The target is a nucleotidyltransferase family protein from Hallerella.

Target sequence: MTAKMQITPTALGISEKSMAILLQILNAQPHICYAKIFGSREKGNYKEGSDIDLCLFVDNEFPIKNKLHMMRAFEESSLPYKVDLLIFSELQNENLKEHIELVGKTIYERAN

Starting antibody Fv, with heavy (HC) and light (LC) chains each numbered sequentially: VH: EVQLQQSGAELVRPGSSVKISCKGSGYTFTDSVMNWVKQRPGQGLEWIGQIAPKDGNTNYNGKFKGKATLTADKSSSTAYMQLSSLTSEDSAVYFCASIILGTDPLRVFWGQGTSVTVSS VL: DIVLTQSPASLTVSLGQRATISCRASESRIVVLDYSVHWYQQKPGQPPKLLIYRASKLASGIPARFSGSGSRTDFTLTINPVEADDVATYYCQQRYVLEVTFGGGTKLEIK

The two are predicted to dock like this:
């Protein structure tokens, strides 16, 4: 049974149009298995214009250069937010990893 | 001392619903994630889902969508699981388990279990 | 869903010997599964108890004769030396991203 997106764009303070742009960019990059939003948008204490804190869960074939390509794609997009991009496997902070794993809001699952 | 106290055993008829509770004490209920786990007699553990009491966000095992509904009451530090449209396959012991956020080492506490028996 | 296959299903050892329990994940592409793999002990009539978290870290109050190792798809729980109090069923669990799954369990017996 495949996992499903568990949260609506409105609960994150993100318009449906902006969510579609996020998902389009994520879906265009191979080897991204899942993506979670964390930080103020996940907690509900964001301000208008707050960054989107986005954590990627990638497979073992994900090219290191693709992170930079995605950062550029987000910057060149019509998103009204700055996207702060992390790769879960690169994180060193155990408390941040636990927070993202347990309470981060899943917005993307790769279709197989 | 962290403690999870579950409601008592249930004997119910097929087609009915049951709601079991799990009351947490000794920790900040909203700084945790409450999980529910099923165990049929002589069998293994099966995850049902979780709820974050702080915002009510839930994640379910797809097998239990439509079967289980998870809720939490922050004011009473109590999580609930409702099982609907009961059949004999739902006869099991049900555990709650709380993961306490922001601790090292990881802290997980389990309730004593609630037996649900579905009988004609 | 990540399927966890435990082996053996049951294991009989002598007191003082080493017991080794294997847990294999169906998904080989996940580079950080070890962060999300945990081991539980369950005795009859009791709830599970956390032994090992994040593949290899010892939970609070657990004796050092329990240890965990492994990465990616292959994880191992080791009990050395086995004591009488270790008669139980052992489960691996993973919590990677979406859904939580348990292995099928390994029943440990002492001969």
């Amino acid at each position: 049974m495949t996992a499903k997106m568990q949260i609506t764009p409105t609960a994150l303070g993100i318009s449906e149009k902006s969510m579609a742009i996020l998902l389009q960019i994520l879906n265009a990059q191979p080897h991204i298995c899942y993506a979670k939003i964390f930080g103020s948008r996940e907690k509900g204490n964001y301000k208008e214009g707050s960054d989107i804190d986005l954590c990627l869960f990638v497979d073992n074939e994900f090219p290191i250069k693709n992170k930079l390509h995605m950062m550029r794609a987000f910057e060149e997009s019509s998103l009204p937010y700055k996207v702060d991009l992390l790769i879960f496997s690169e994180l060193q902070n155990e408390n941040l990893k636990e927070h993202i794993e347990l309470v981060g809001k899943t917005i993307y699952e790769r279709a197989n | 001392e962290v403690q999870l106290q579950q409601s008592g055993a249930e004997l119910v008829r097929p087609g009915s619903s049951v709601k079991i509770s799990c009351k947490g004490s000794g920790y900040t209920f909203t700084d945790s994630v409450m999980n529910w786990v099923k165990q049929r007699p002589g069998q293994g553990l099966e995850w049902i889902g979780q709820i974050a009491p702080k915002d009510g966000n839930t994640n379910y095992n797809g097998k239990f969508k439509g079967k289980a509904t998870l809720t939490a009451d922050k004011s009473s530090s109590t999580a609930y699981m409702q099982l609907s449209s009961l059949t004999s396959e739902d006869s099991a012991v049900y555990f709650c388990a709380s993961i306490i956020l922001g601790t090292d080492p990881l802290r997980v506490f389990w309730g004593q279990g609630t037996s649900v028996t579905v009988s004609s | 869903d990540i399927v966890l296959t435990q082996s053996p299903a049951s294991l009989t050892v002598s007191l003082g010997q080493r017991a080794t329990i294997s847990c294999r994940a169906s998904e080989s592409r996940i580079v950080v599964l070890d962060y999300s793999v945990h081991w539980y002990q369950q005795k009859p009539g009791q709830p599970p108890k956390l032994l090992i978290y994040r593949a290899s870290k010892l939970a609070s109050g657990i004796p050092a004769r329990f240890s965990g190792s492994g990465s990616r798809t292959d994880f191992t729980l080791t009990i050395n030396p086995v004591e009488a109090d270790d008669v139980a069923t052992y489960y691996c669990q993973q919590r990677y991203v979406l859904e939580v799954t348990f292995g099928g369990g390994t029943k440990l017996e002492i001969k």

Every structure and binding outcome described here is a computational prediction, not a measurement.

## Variant 1: LC L98F

LC Leu98, in CDR-L3, rests against target Thr106 and is changed to a larger, aromatic residue. The modelled interaction is about as strong as before, and the starting design remains the incumbent. Phenylalanine keeps the contact and also reaches target Lys4, but extra hydrophobic surface seems to earn little here.

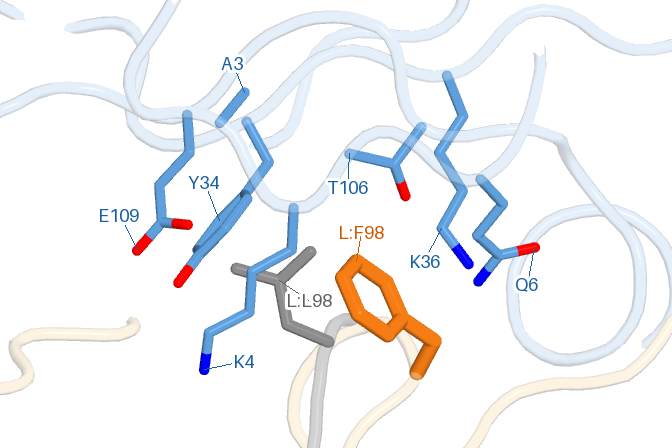
LC L98F near target Lys4, Tyr34, Lys36 and Thr106, with the old side chain gray, the new one orange and target residues blue. Each close-up shows one of several predicted models, with close polar atoms joined by dashes; the text counts only contacts that most of the models share.

## Variant 2: HC T58Q and LC R54K

HC Thr58, in CDR-H2, has no consistent contact with the target, while LC Arg54, in CDR-L2, forms salt bridges with target Glu94 and Glu98. With glutamine and lysine in their places the modelled interaction gets weaker, and neither change is kept.

The variant cannot be placed reliably on the target. Lysine keeps the charge but lacks arginine's broad guanidinium group, so it may bridge two carboxylates less well. The HC change could also contribute.

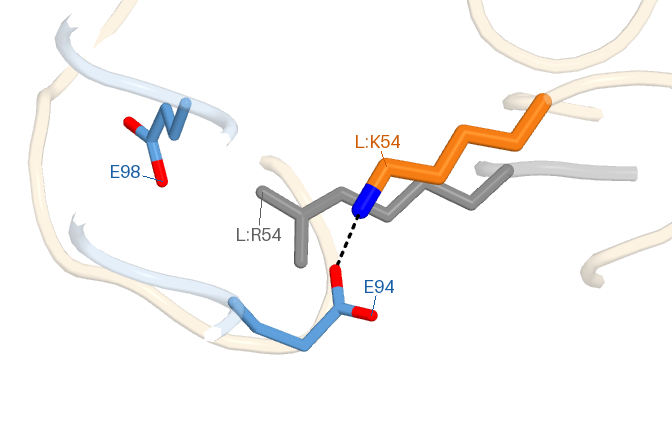
LC R54K beside target Glu94 and Glu98.

## Variant 3: HC D104G

This change removes the side chain of HC Asp104, a CDR-H3 residue with no regular partner on the target. The modelled interaction gets stronger, making this variant the incumbent.

The backbone of HC Gly104 forms a hydrogen bond with target Asn95. Glycine may let the loop adopt a more suitable shape, and losing a negative charge may ease the approach to a target helix that carries Glu94, Glu98 and Glu101.

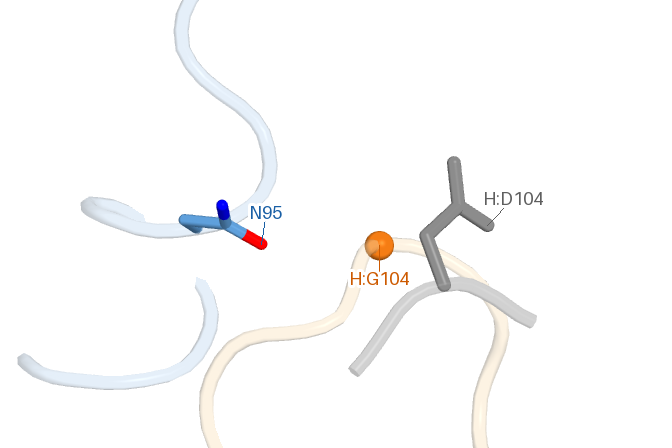
HC D104G with target Asn95.

## Variant 4: HC L101F and HC G102R

Two neighbors in CDR-H3 are enlarged. HC Leu101 lies against target Glu98 and Leu102, and the backbone of HC Gly102 hydrogen-bonds to that same glutamate. The result is a much weaker modelled interaction, so the incumbent stands.

No dependable binding geometry emerges. Although arginine might seem suited to an acidic helix, a loop that approaches this closely probably has little room for added bulk. The effects of the two changes cannot be separated.

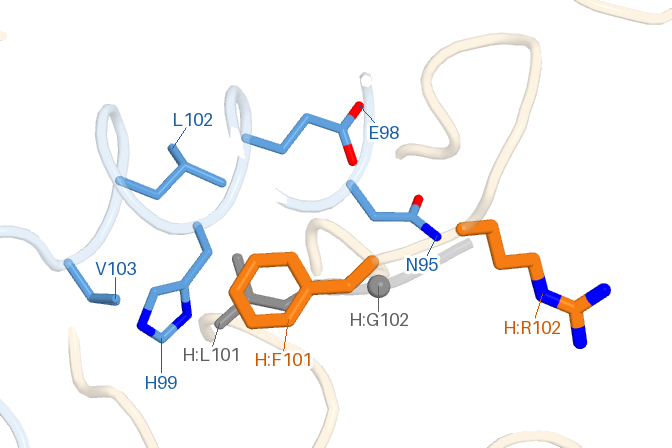
HC L101F and G102R with target Asn95, Glu98, His99, Leu102 and Val103.

## Variant 5: HC I99Y

Tyrosine replaces HC Ile99, which makes a hydrophobic contact from CDR-H3 to target Leu102. This weakens the modelled interaction, and isoleucine stays. The prediction leaves the new contacts uncertain. A plausible reading is that the space beside the target leucine fits an aliphatic side chain better than a long ring with a polar tip.

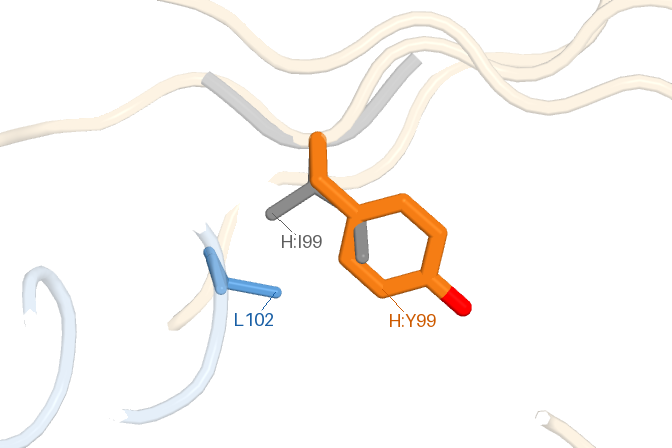
HC I99Y next to target Leu102.

## Variant 6: HC N57Y and LC V97A

HC Asn57, in CDR-H2, lies against target Lys105, and LC Val97, in CDR-L3, against target Tyr34. The first grows to tyrosine and the second shrinks to alanine. Together they strengthen the modelled interaction, and both pass into the incumbent.

HC Tyr57 contacts target Ile7 as well as Lys105, and hydrogen-bonds to the backbone of target Thr106. LC Ala97 only grazes target Tyr34, and the bond from HC Gly104 to target Asn95 disappears. The tyrosine's longer reach is the more obvious explanation for the gain, though neither change is tested alone.

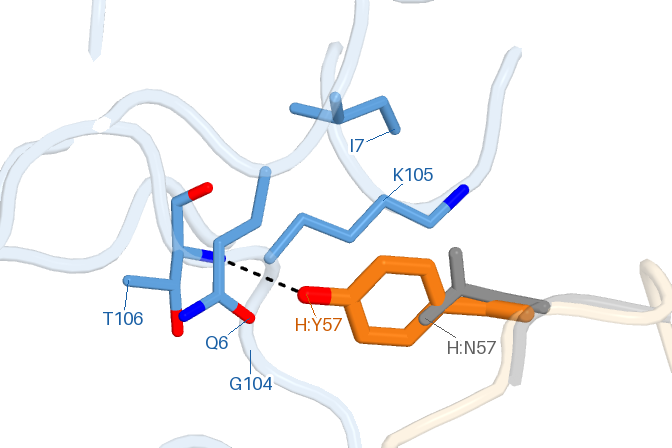
HC N57Y among target Ile7, Lys105 and Thr106.

## Variant 7: HC Q50I and LC R29H

HC Gln50, in CDR-H2, hydrogen-bonds to the backbone of target Leu102. LC Arg29, in CDR-L1, shares a backbone-to-backbone hydrogen bond with target Asn60 and sits near the like charge of target Arg110. When they become isoleucine and histidine, the modelled interaction gets far weaker, and the pair is dropped.

The complex is too uncertain to read contacts from. Isoleucine cannot make glutamine's side-chain hydrogen bond, and histidine may unsettle CDR-L1 even as it eases charge repulsion. Either could be responsible.

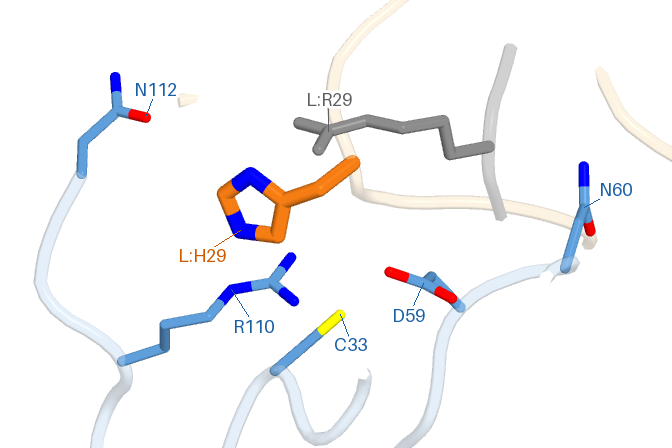
LC R29H, overlaid on the earlier design's pose, near target Asp59, Asn60 and Arg110.

## Variant 8: LC R95L

LC Arg95, in CDR-L3, makes only glancing contact with target Glu101 and Leu102, and is changed to leucine. The modelled interaction weakens sharply, so the incumbent keeps its arginine.

The variant has no well-defined placement, and such light contacts do not explain so large a loss. The positive charge may offset that of target Glu101, or the side chain may support the neighboring binder loops.

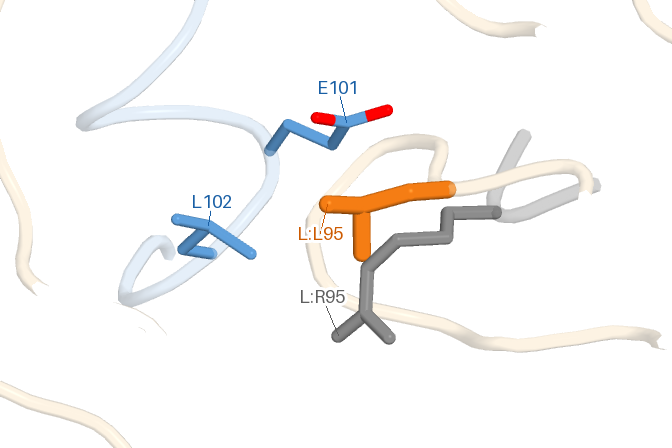
LC R95L, overlaid on the earlier design's pose, with target Glu101 and Leu102.

## Variant 9: LC L98D

In the incumbent, LC Leu98 touches target Tyr34, Thr106 and Glu109. Changing it to aspartate gives a stronger modelled interaction and a new incumbent.

LC Asp98 hydrogen-bonds to target Thr106. CDR-L1 also gains contacts: the LC Arg29 backbone bonds to target Arg110, LC Val31 meets target Cys33, and LC Leu33 meets target Phe57. In exchange, HC Tyr57 loses its bond to target Thr106, LC Val32 leaves target Ser89, and LC Tyr96 leaves target Phe57. A short carboxylate probably suits the threonine hydroxyl and nearby target Lys36 better than leucine or phenylalanine does, although the wider rearrangement may matter too.

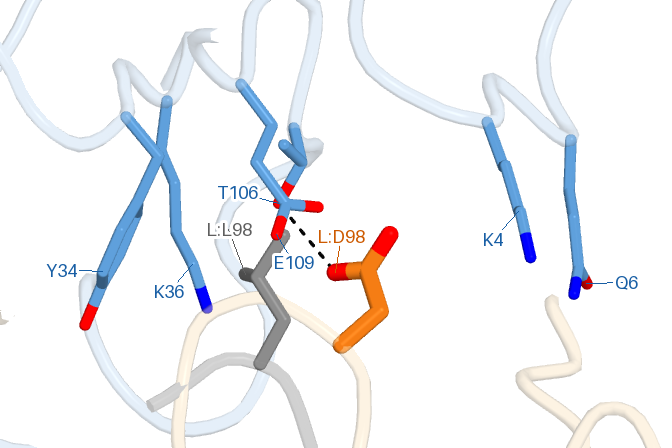
LC L98D with target Tyr34, Lys36, Thr106 and Glu109.

## Variant 10: HC A52I and HC K54R

Both changes fall in CDR-H2, where HC Ala52 just reaches target Val103 and HC Lys54 makes no lasting contact. The modelled interaction gets stronger, and the two are carried forward.

HC Ile52 now sits firmly against target Val103, while HC Arg54 brushes target His99. HC Gln50 loses its hydrogen bond to target Leu102, and LC Arg95 meets target Glu101 through a salt bridge instead of simple packing. Better filling of the hydrophobic space beside the valine is a likely benefit, but a contribution from HC Arg54 cannot be excluded.

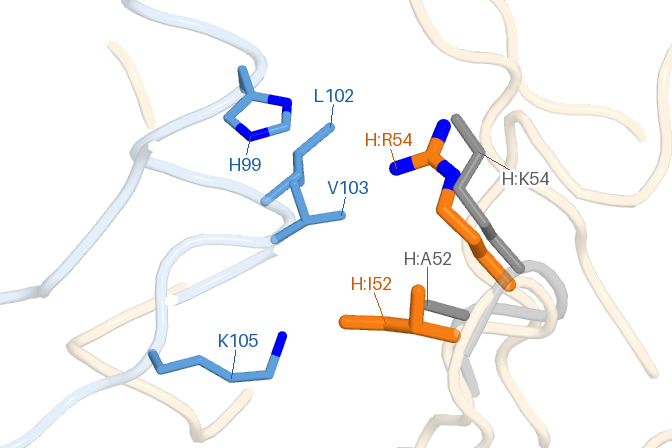
HC A52I and K54R near target His99, Leu102, Val103 and Lys105.

## Variant 11: HC N59T and HC I100V

HC Asn59, in CDR-H2, lightly touches target Gln6, and HC Ile100, in CDR-H3, lightly touches target Glu98. Changing them to threonine and valine leaves the modelled interaction essentially level, and the incumbent is retained. The new residues make the same faint contacts, which suggests that these positions tolerate modest changes.

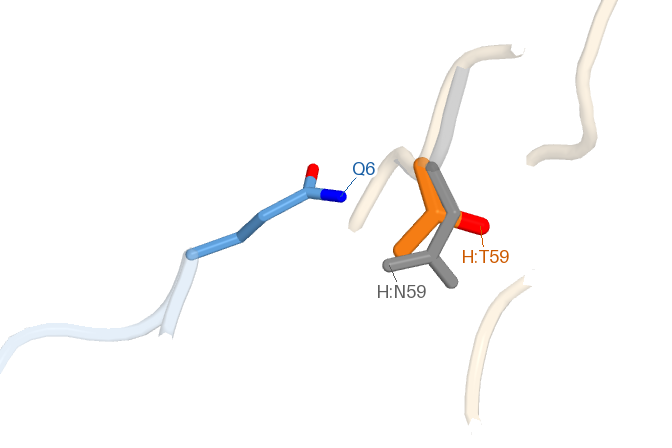
HC N59T beside target Gln6.

## Variant 12: LC D98Q

LC Asp98 now forms a salt bridge with target Lys36 as well as its hydrogen bond to target Thr106. Glutamine, which is longer and uncharged, takes its place. The modelled interaction becomes much weaker, and aspartate stays.

LC Gln98 only skims those two partners. The LC Arg29 bond to target Arg110 is lost, as are the contacts of LC Val31 with target Asp59 and HC Leu101 with target Glu98. New packing of HC Leu101 against target Val103 and LC Tyr96 against target Phe57 does not compensate. Polarity alone appears insufficient at this position, where aspartate's length and charge probably both count.

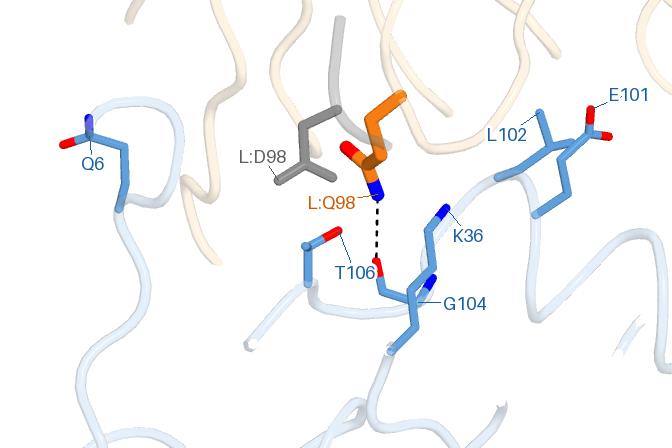
LC D98Q with target Gln6, Lys36 and Thr106.

## Variant 13: LC R95G

Glycine replaces LC Arg95, which in the incumbent pairs with target Glu101 and lies against target Leu102. A weaker modelled interaction follows, and the change is discarded.

LC Gly95 holds no persistent contact, and the salt bridge from LC Asp98 to target Lys36 also goes, although LC Tyr35 gains packing against target Glu98. Since leucine also fares poorly here, the position seems to need arginine's charge or reach, which hydrophobic bulk does not supply.

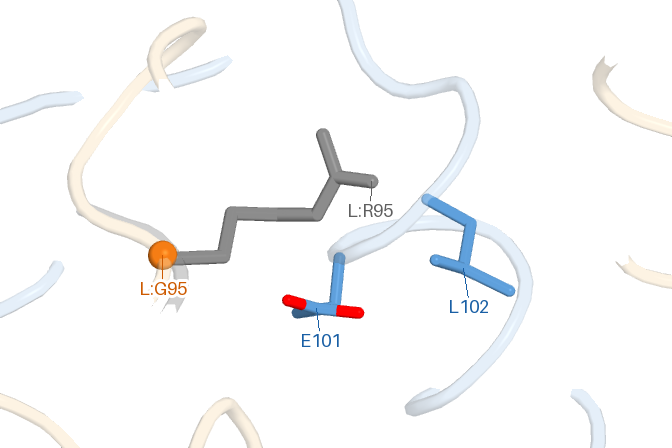
LC R95G with target Glu101 and Leu102.

## Variant 14: HC T58S

HC Thr58, now in marginal contact with target Gln6, loses a methyl group to become serine. The strength of the modelled interaction hardly moves, so threonine remains.

HC Ser58 has no stable contact of its own. HC Tyr57 gains a hydrogen bond to the backbone of target Ile7, while LC Asp98 loses its salt bridge to target Lys36. These may cancel, or that bridge may be only part of what makes the aspartate useful.

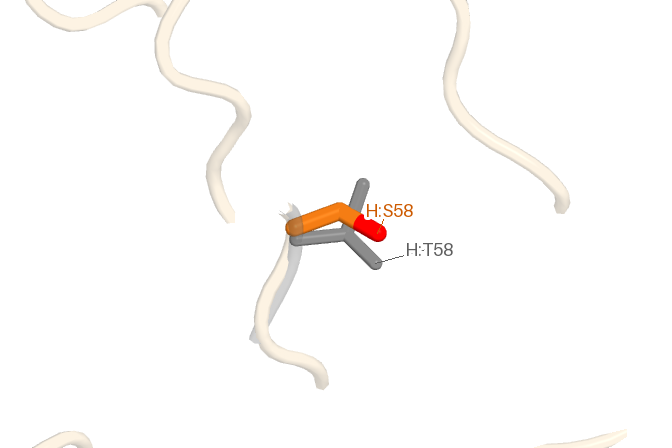
HC T58S, with no target residue near enough to be drawn.

## The final design and what the predictions favor

The best design is variant 10, which carries HC A52I, K54R, N57Y and D104G together with LC V97A and L98D. Its modelled interaction is far stronger than that of the starting design, and its interface is predicted with confidence.

Final sequence: VH: EVQLQQSGAELVRPGSSVKISCKGSGYTFTDSVMNWVKQRPGQGLEWIGQIIPRDGYTNYNGKFKGKATLTADKSSSTAYMQLSSLTSEDSAVYFCASIILGTGPLRVFWGQGTSVTVSS VL: DIVLTQSPASLTVSLGQRATISCRASESRIVVLDYSVHWYQQKPGQPPKLLIYRASKLASGIPARFSGSGSRTDFTLTINPVEADDVATYYCQQRYADEVTFGGGTKLEIK

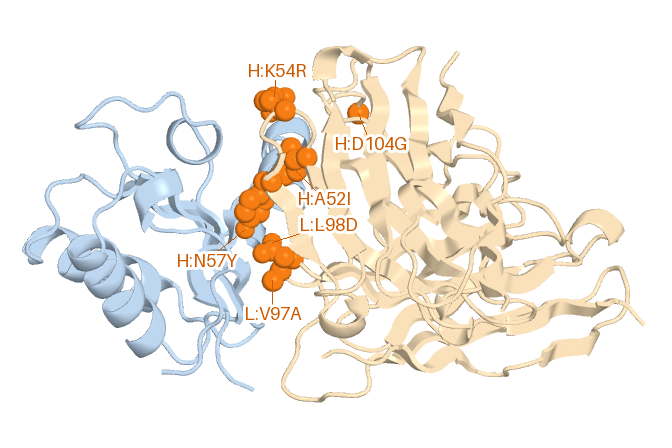
The whole final complex, with the target pale blue, the binder pale orange and side chains that differ from the start as orange spheres.

The predictions favor a binder that meets the target's acidic helix with arginines and hydrogen bonds. LC Arg54 pairs with target Glu94 and Glu98, while LC Arg95 and LC Ser36 engage target Glu101. LC Tyr35 lies across target Phe88, Lys97 and Glu101, and the HC Gly102 backbone bonds to target Glu98. At the hydrophobic end of that helix, target Leu102 and Val103 are covered by aliphatic side chains from HC Ile99, Leu101 and Ile52.

Around this core, the favored design has an aromatic HC Tyr57 against target Ile7 and Lys105, an acidic HC Asp55 paired with that lysine, and a short, acidic LC Asp98 beside target Lys36 and Thr106. LC Tyr96 and Ala97 cover target Tyr34, and LC Leu33 covers target Phe57 and Phe88. Glycine is preferred to aspartate at HC position 104.

The predictions argue against tyrosine at HC 99, glutamine at LC 98, and leucine or glycine in place of LC Arg95. With less certainty, because the changes come in pairs, they also disfavor added bulk at HC 101 and 102, LC R54K with HC T58Q, and HC Q50I with LC R29H. Conservative changes at HC 58, 59 and 100 make little predicted difference.